# Designing a nanobody against a VRR-NUC domain protein

The target is a VRR-NUC domain-containing protein from a Bacteroidota bacterium.

Target sequence: MKKPWTKVPESDIETYLVEAVKDIGGECIKGNAHNSRGMPDRIAILPKGLVVFIEVKRPGLKPRPNQRVRIKRFRKMGHTAVYVNTYGMIDALIRWMQRQMADRRVVGTEQVCNRMTCNERITIPWKEHVEKLYT

Starting nanobody, numbered sequentially rather than by an antibody scheme: QVQLQESGGGLVQPGGSLRLSCAASGSFDAERGTGWYRQTPGNQRELVATIYNADLTHYADSLKGRFTISRENAENTVYLQMNSLKPEDTAIYYCKYLHQLFASPYRLYWGQGTQVTVSS

In silico complex, binder last:
Amino acid sequence: MKKPWTKVPESDIETYLVEAVKDIGGECIKGNAHNSRGMPDRIAILPKGLVVFIEVKRPGLKPRPNQRVRIKRFRKMGHTAVYVNTYGMIDALIRWMQRQMADRRVVGTEQVCNRMTCNERITIPWKEHVEKLYT
Amino acid sequence: QVQLQESGGGLVQPGGSLRLSCAASGSFDAERGTGWYRQTPGNQRELVATIYNADLTHYADSLKGRFTISRENAENTVYLQMNSLKPEDTAIYYCKYLHQLFASPYRLYWGQGTQVTVSS
Repeated sequence: MKKPWTKVPESDIETYLVEAVKDIGGECIKGNAHNSRGMPDRIAILPKGLVVFIEVKRPGLKPRPNQRVRIKRFRKMGHTAVYVNTYGMIDALIRWMQRQMADRRVVGTEQVCNRMTCNERITIPWKEHVEKLYT
Repeated sequence: QVQLQESGGGLVQPGGSLRLSCAASGSFDAERGTGWYRQTPGNQRELVATIYNADLTHYADSLKGRFTISRENAENTVYLQMNSLKPEDTAIYYCKYLHQLFASPYRLYWGQGTQVTVSS
């Protein structure tokens, strides 16, 4: 007799993840577009600015060596990068995400000048940060 | 096979209340998540409220605490209590159910939808 979880294909683990992220107000998009090797399968974009890189595996499998290197590298950069291979791991990840969102606050501009000549109500930590990312 | 039956929709005045219910019938081994989504014409379904793994609830931020999701264990029924209804809550409300049947992979099920109309 095979246990139910040993028959589960990777695509079903991935579908479960996608739906669970939607259920907490996020988007779970593919990390793959003309991409580099070892990129995690999914990127969860969540409220309150939370972003999580997620490698999806079928039960019993772990990330390949190059995927592990990429996960470690992202973590060293300060990002959250994980893998999931069971419904239970996804449930734990969802609980973690909800706790993170509950603890976060949105950082953004309070106001942008709404007159053509005004420049004074701009507090943009993100503008300076974003400009550095693209220079 | 799981079938979902939504009920409790209807016409209500602004400030009123409705209670939606979603009863699941059929044979299933396990349930991981259930909840409510809503849809207006020309838009995709949007999250309203979910119960995940029987104990994790989530609500869309736009509800401002007006809606409450609950589950009756003995009845395989999930409820959405909607208070202080506004015209922008007018939509078709769909029950969503993530269910496992007989050691198969989890399956996503949607109800038929129930109309909620909030107008004076």

Every structure and outcome here is a computer prediction, not a laboratory measurement.

## The loops around target Tyr16 and Asp23

If Y52K+P105I were built, would it bind better than the starting nanobody? Probably not; it is predicted to fall short. Originally, binder Tyr52 in CDR2 hydrogen-bonds to target Tyr16 and rests against Tyr16 and Ala20, while binder Pro105 in CDR3 touches target Asp12. The variant cannot be placed reliably. Lysine may suit that helix less well than a flat ring, but either substitution could be responsible.

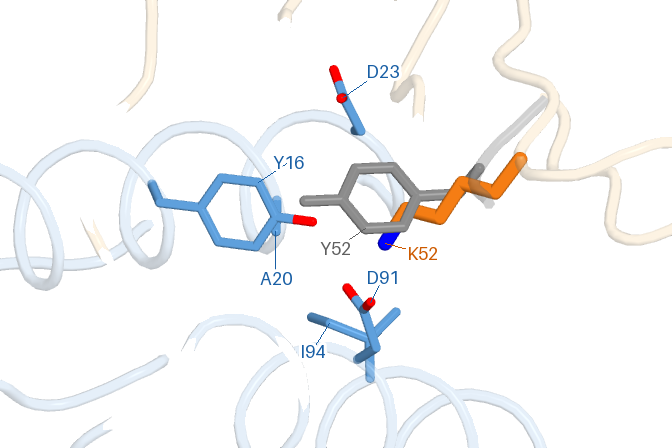
Y52K overlaid on the earlier pose, with the old side chain gray, the new one orange, and target residues including Tyr16, Ala20 and Asp23 blue. Throughout, dashed lines are the polar contacts of just the one model drawn; the description keeps to bonds found in a majority of the models.

Does T50I+Y106H improve binding, or is it a liability? It is a predicted liability. Binder Thr50 hydrogen-bonds to the backbone of target Asp23, and binder Tyr106 lies against target Tyr16 and Tyr87. Isoleucine has no hydroxyl and histidine offers a smaller, more polar ring, though without a trustworthy structure these remain possible explanations.

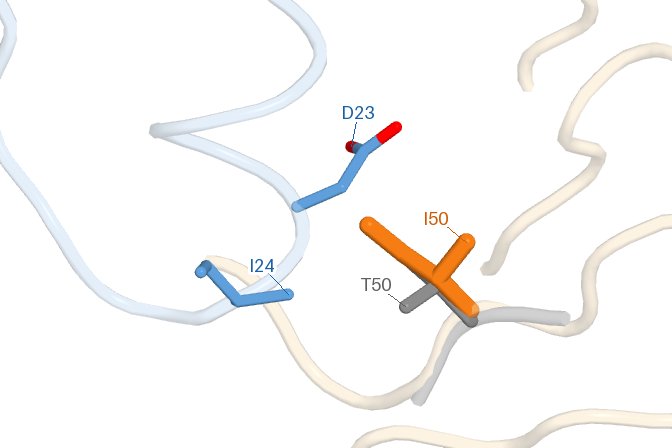
T50I overlaid on the earlier pose, beside target Asp23 and Ile24.

Does D29S reduce binding? No, predicted binding holds. Neither aspartate nor serine at this CDR1 position keeps a lasting contact with the target, which fits the neutral result. The starting nanobody remains the current lead.

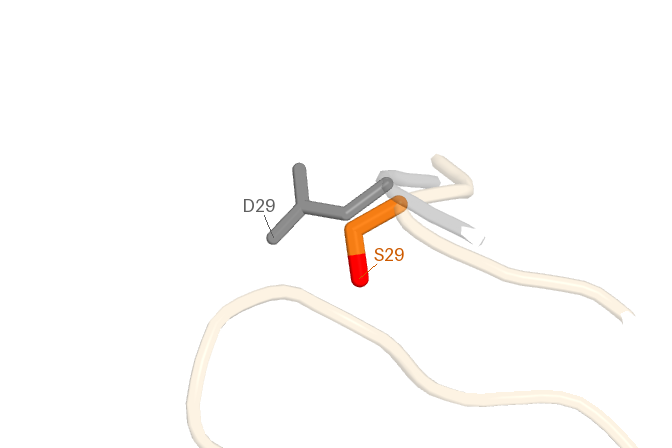
D29S, with no target residue near enough to draw.

Does Y52F make this a better binder? No, it is modelled as a worse one, with an uncertain placement. Phenylalanine keeps the ring and removes only the hydroxyl, so the loss suggests that binder Tyr52 needs its ability to hydrogen-bond, here to target Tyr16.

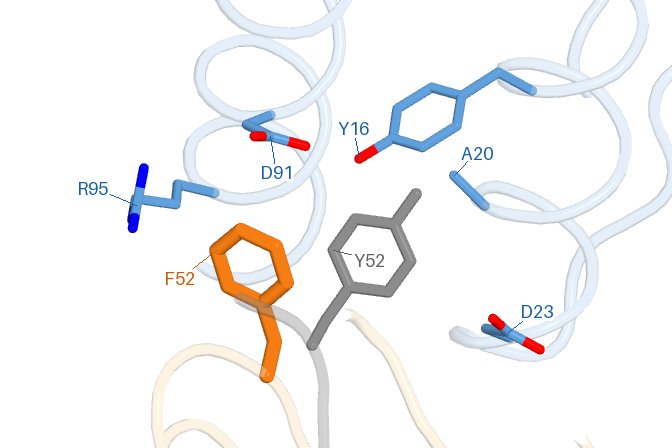
Y52F overlaid on the earlier pose, near target Tyr16, Ala20 and Asp23.

Would L56T+L108F outdo the current lead? Probably not; weaker binding is expected. Binder Leu56 leans on target Arg95, while binder Leu108 only grazes target Glu19. Threonine offers less nonpolar surface and phenylalanine adds bulk, but no dependable pose emerges to show whether either matters.

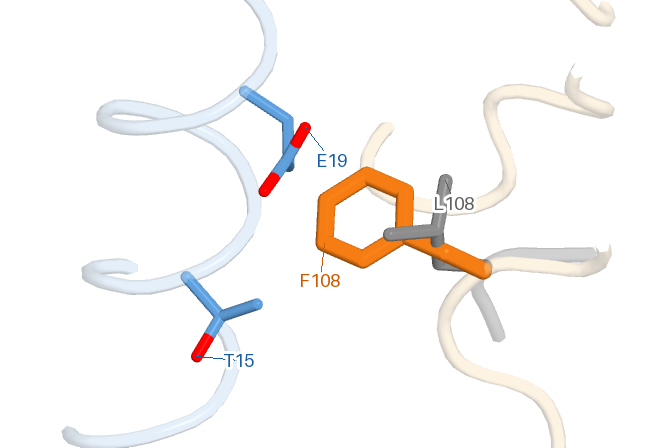
L108F overlaid on the earlier pose, near target Thr15 and Glu19.

Is Y106L a help or a liability? It improves predicted binding and becomes the current lead. Tyrosine lay against target Tyr16 and Tyr87; leucine sits against target Asp12, Thr15 and Tyr16, and its backbone hydrogen-bonds to Asp12. The smaller side chain may let CDR3 settle closer to this helix.

Other contacts shift too. Binder Tyr52 moves its hydrogen bond from target Tyr16 to Asp23, binder Arg32 trades a salt bridge with target Asp91 for contact with Tyr87, and binder Pro105 eases off target Asp12.

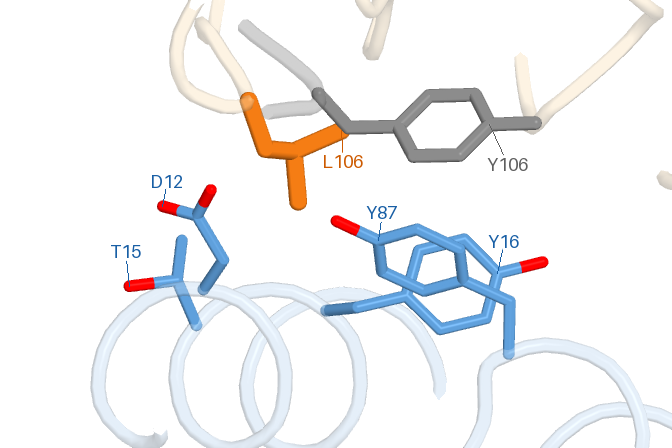
Y106L among target Asp12, Thr15, Tyr16 and Tyr87.

## CDR2 and the target helix bearing Arg95

Does D55S+L56V weaken binding? Yes, according to the prediction. Binder Asp55 forms a salt bridge with target Arg95, whereas serine finds no stable partner. Valine at 56 still touches Arg95 but loses leucine's contact with target Gln98. Both substitutions give something up, and their costs cannot be separated.

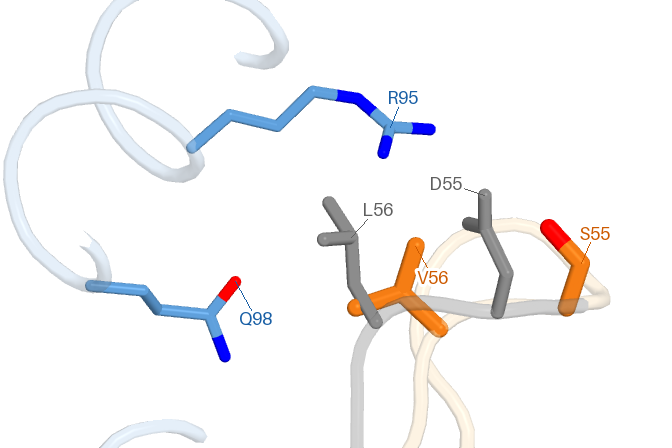
D55S+L56V beside target Arg95 and Gln98.

Does E31Y+L56I make a better binder? Yes, it is predicted to, and both substitutions join the current lead. Binder position 31 has no persistent target contact before or after. Isoleucine at 56 stays on target Arg95 and exchanges Gln98 for Asp91. Its shape may fit that helix better, though an indirect contribution from binder Tyr31 remains possible.

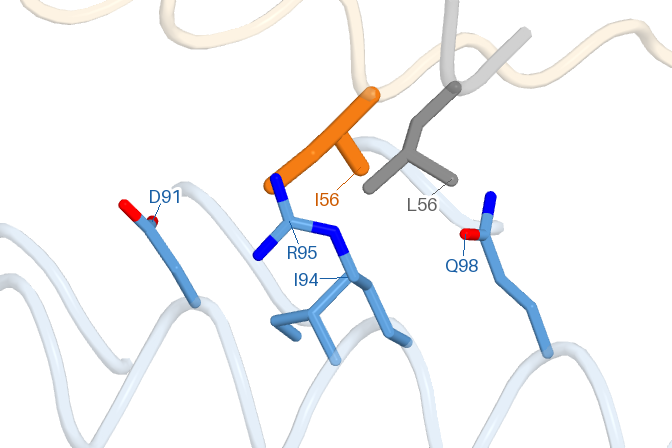
L56I with target Asp91, Ile94, Arg95 and Gln98.

If T57V+L106F were made, would it beat the current lead? Probably not; its computed binding is weaker. Binder position 57 keeps its hydrogen bond to target Gln98, which uses the binder's backbone. Phenylalanine at 106 returns to target Tyr16 and Tyr87, abandoning Asp12 and Thr15, and binder Tyr52 lets go of target Asp23. This resembles the arrangement with Tyr106, making the aromatic ring the likelier cause.

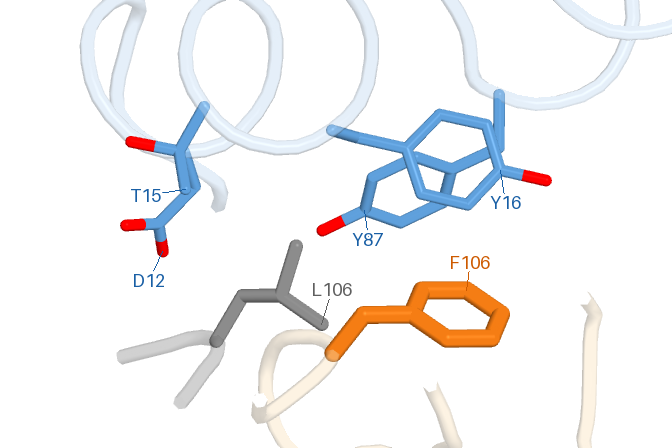
L106F among target Asp12, Thr15, Tyr16 and Tyr87.

## The centre and rim of the interface

Does D29Q+L108G help binding or harm it? It is predicted to do serious harm. In the current lead, binder Asp29 touches target Lys2 and binder Leu108 brushes target Glu19. Glutamine removes a charge beside a lysine, and glycine may loosen CDR3. The variant has no reliable placement, and such modest contacts do not explain so large a drop.

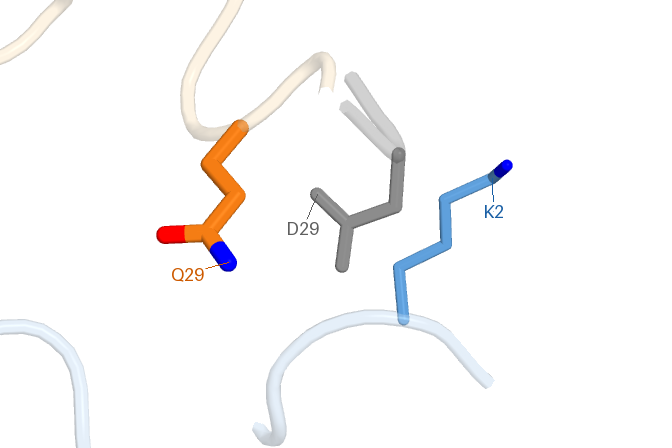
D29Q overlaid on the earlier pose, next to target Lys2.

Does T50R+T57Y reduce binding? Yes, predicted binding falls sharply, leaving no convincing pose. Binder Thr50 fits against target Asp23 and bonds to its backbone, so a long arginine may crowd the site despite its complementary charge. Tyrosine might also disturb the backbone bond from binder position 57 to target Gln98.

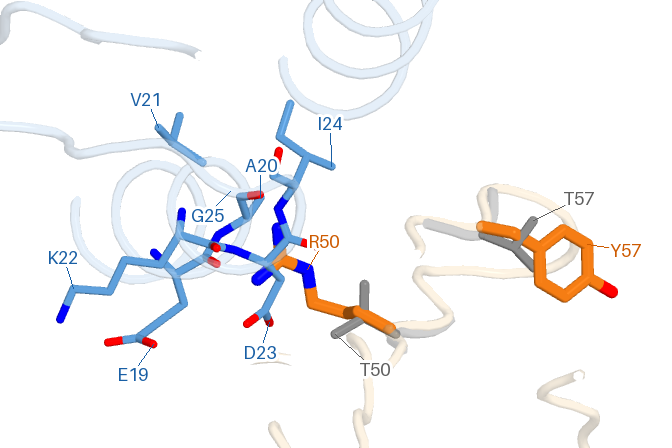
T50R+T57Y overlaid on the earlier pose, along target Glu19 through Gly25.

Does G33I give a better binder? No, a worse one is predicted. Binder Gly33 has no regular target partner, while isoleucine reaches target Tyr16 and Ala20. However, binder Tyr52 loses its hydrogen bond to target Asp23 as it picks up contact with Ile94. The added bulk seems to displace an interaction worth more than the new packing.

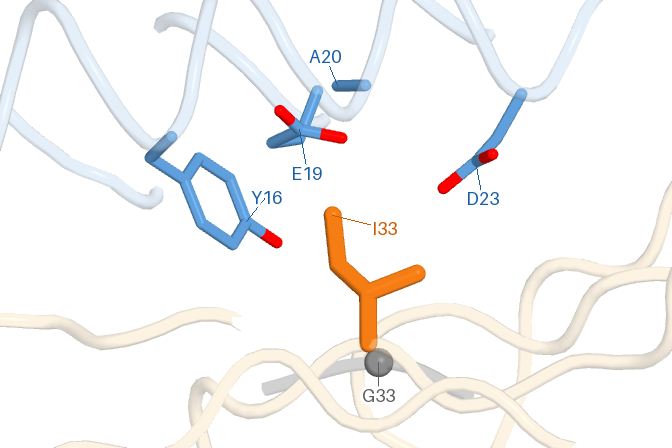
G33I facing target Tyr16, Glu19, Ala20 and Asp23.

Would A54S bind more tightly than the current lead? Probably not; it is expected to fall short. Neither alanine nor serine at this CDR2 position consistently touches the target, so the contacts leave the result unexplained.

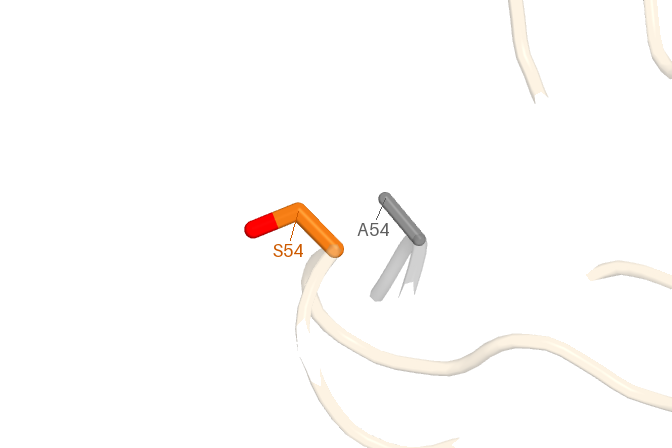
A54S, with no target residue close enough to show.

Is L98G+S104V an improvement or a liability? It is a major liability in the prediction. Binder Leu98 covers target Tyr16 and Glu19, while binder Ser104 only skims target Lys3 and Asp12. Removing the leucine side chain plausibly leaves a hollow, but the new pose is uncertain and valine may share the blame.

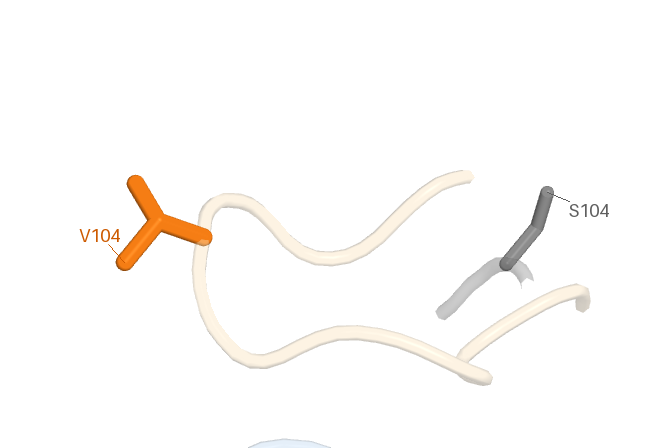
S104V overlaid on the earlier pose, with no target residue near enough to draw.

## The loops beside target Arg95, Ile24 and Glu19

Does D55G cut into binding? Yes, the predicted loss is large. Glycine cannot make binder Asp55's salt bridge to target Arg95, and it may also make the CDR2 turn too flexible. With no firm placement for the variant, charge and loop shape are both candidate explanations.

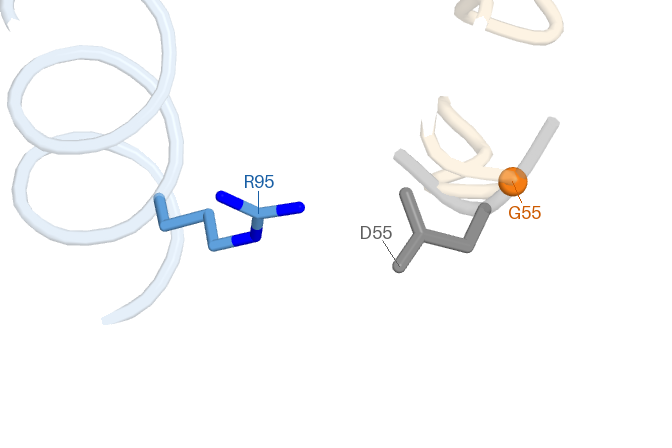
D55G overlaid on the earlier pose, beside target Arg95.

Does I56E+H58Y make the nanobody a better binder? No, it is modelled as a far worse one. Binder Glu56 gains a salt bridge to target Arg95, but binder Asp55 loses its own. Tyrosine at 58 still touches target Ile24 but lacks histidine's hydrogen bond to that residue's backbone. Binder Thr57 and Leu47 also lose their respective contacts with target Gln98 and Asp23, suggesting that the pair unsettles this whole side of the interface.

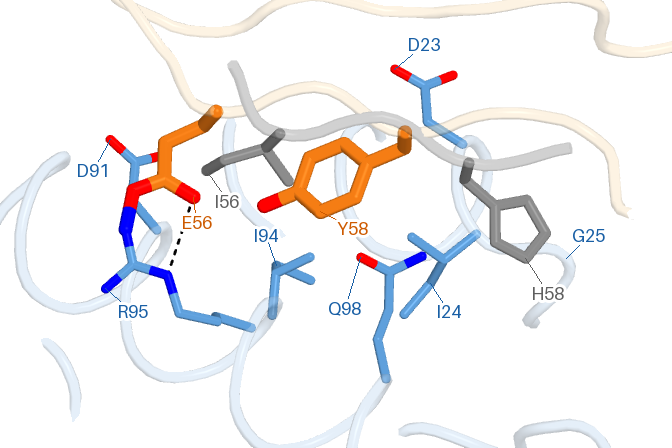
I56E+H58Y with target residues including Ile24, Asp91, Arg95 and Gln98.

If P105G+L108V were built, would it beat the current lead? Most likely, yes; predicted binding improves, and both substitutions are kept. Valine at 108 nestles against target Glu19, which leucine only grazed, while glycine at 105, like proline, hardly meets target Asp12.

In CDR2, binder Ala54 now touches target Asp91 and makes a backbone hydrogen bond to Arg95, and binder Ile56 reaches target Ile94. Binder Asn53 loses a hydrogen bond to target Asp91, and binder Asp55 loses its salt bridge, so that bridge appears dispensable in this pose. The nanobody may have reseated itself, though neither substitution can be credited alone.

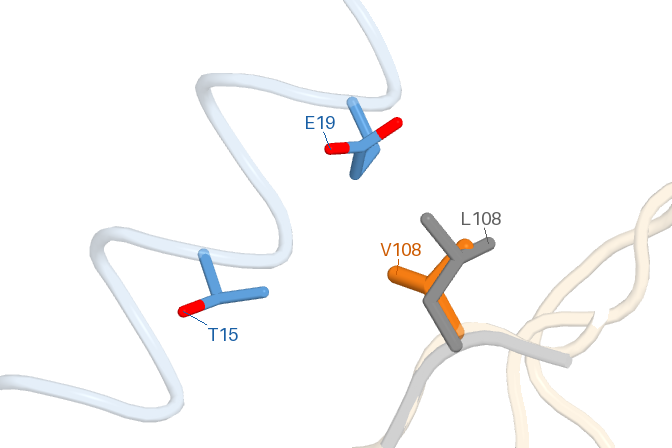
L108V beside target Thr15 and Glu19.

## The whole interface

The best design overall is E31Y+L56I+P105G+Y106L+L108V. It is predicted to bind far better than the starting nanobody, with moderate confidence in the modelled interface.

Final sequence: QVQLQESGGGLVQPGGSLRLSCAASGSFDAYRGTGWYRQTPGNQRELVATIYNADITHYADSLKGRFTISRENAENTVYLQMNSLKPEDTAIYYCKYLHQLFASGLRVYWGQGTQVTVSS

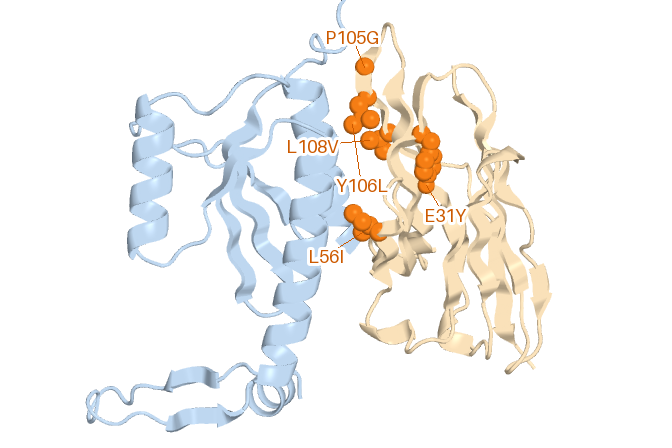
The final complex, with the target pale blue, the binder pale orange, and side chains that differ from the start as orange spheres.

The predictions favor a binder that surrounds target Asp23 with polar partners. Binder Tyr37, Thr50 and Tyr52 supply hydrogen bonds, and binder Lys96 forms salt bridges to both Asp23 and Glu19. The evidence is clearest at 52, where a ring without its hydroxyl falls short. Nearby, binder His58 holds the backbone of target Ile24.

Along target Asp12 to Glu19, they favor aliphatic side chains in CDR3: leucine at 98, leucine in preference to an aromatic at 106, and valine at 108 together with glycine at 105. Binder Arg32 and Gln100 extend the contact to target Tyr87. Against target Asp91 to Gln98, the preferred CDR2 has alanine at 54, aspartate at 55, a nonpolar isoleucine at 56 and a backbone hydrogen bond from 57.

The predictions argue against isoleucine at binder position 33, serine at 54 and glycine at 55. Less directly, the paired substitutions caution against bulk at 50, glutamate at 56, tyrosine at 58 and glycine at 98 or 108. Added packing or a new salt bridge appears to be a poor trade when it disrupts the hydrogen bonds around target Asp23 and Ile24.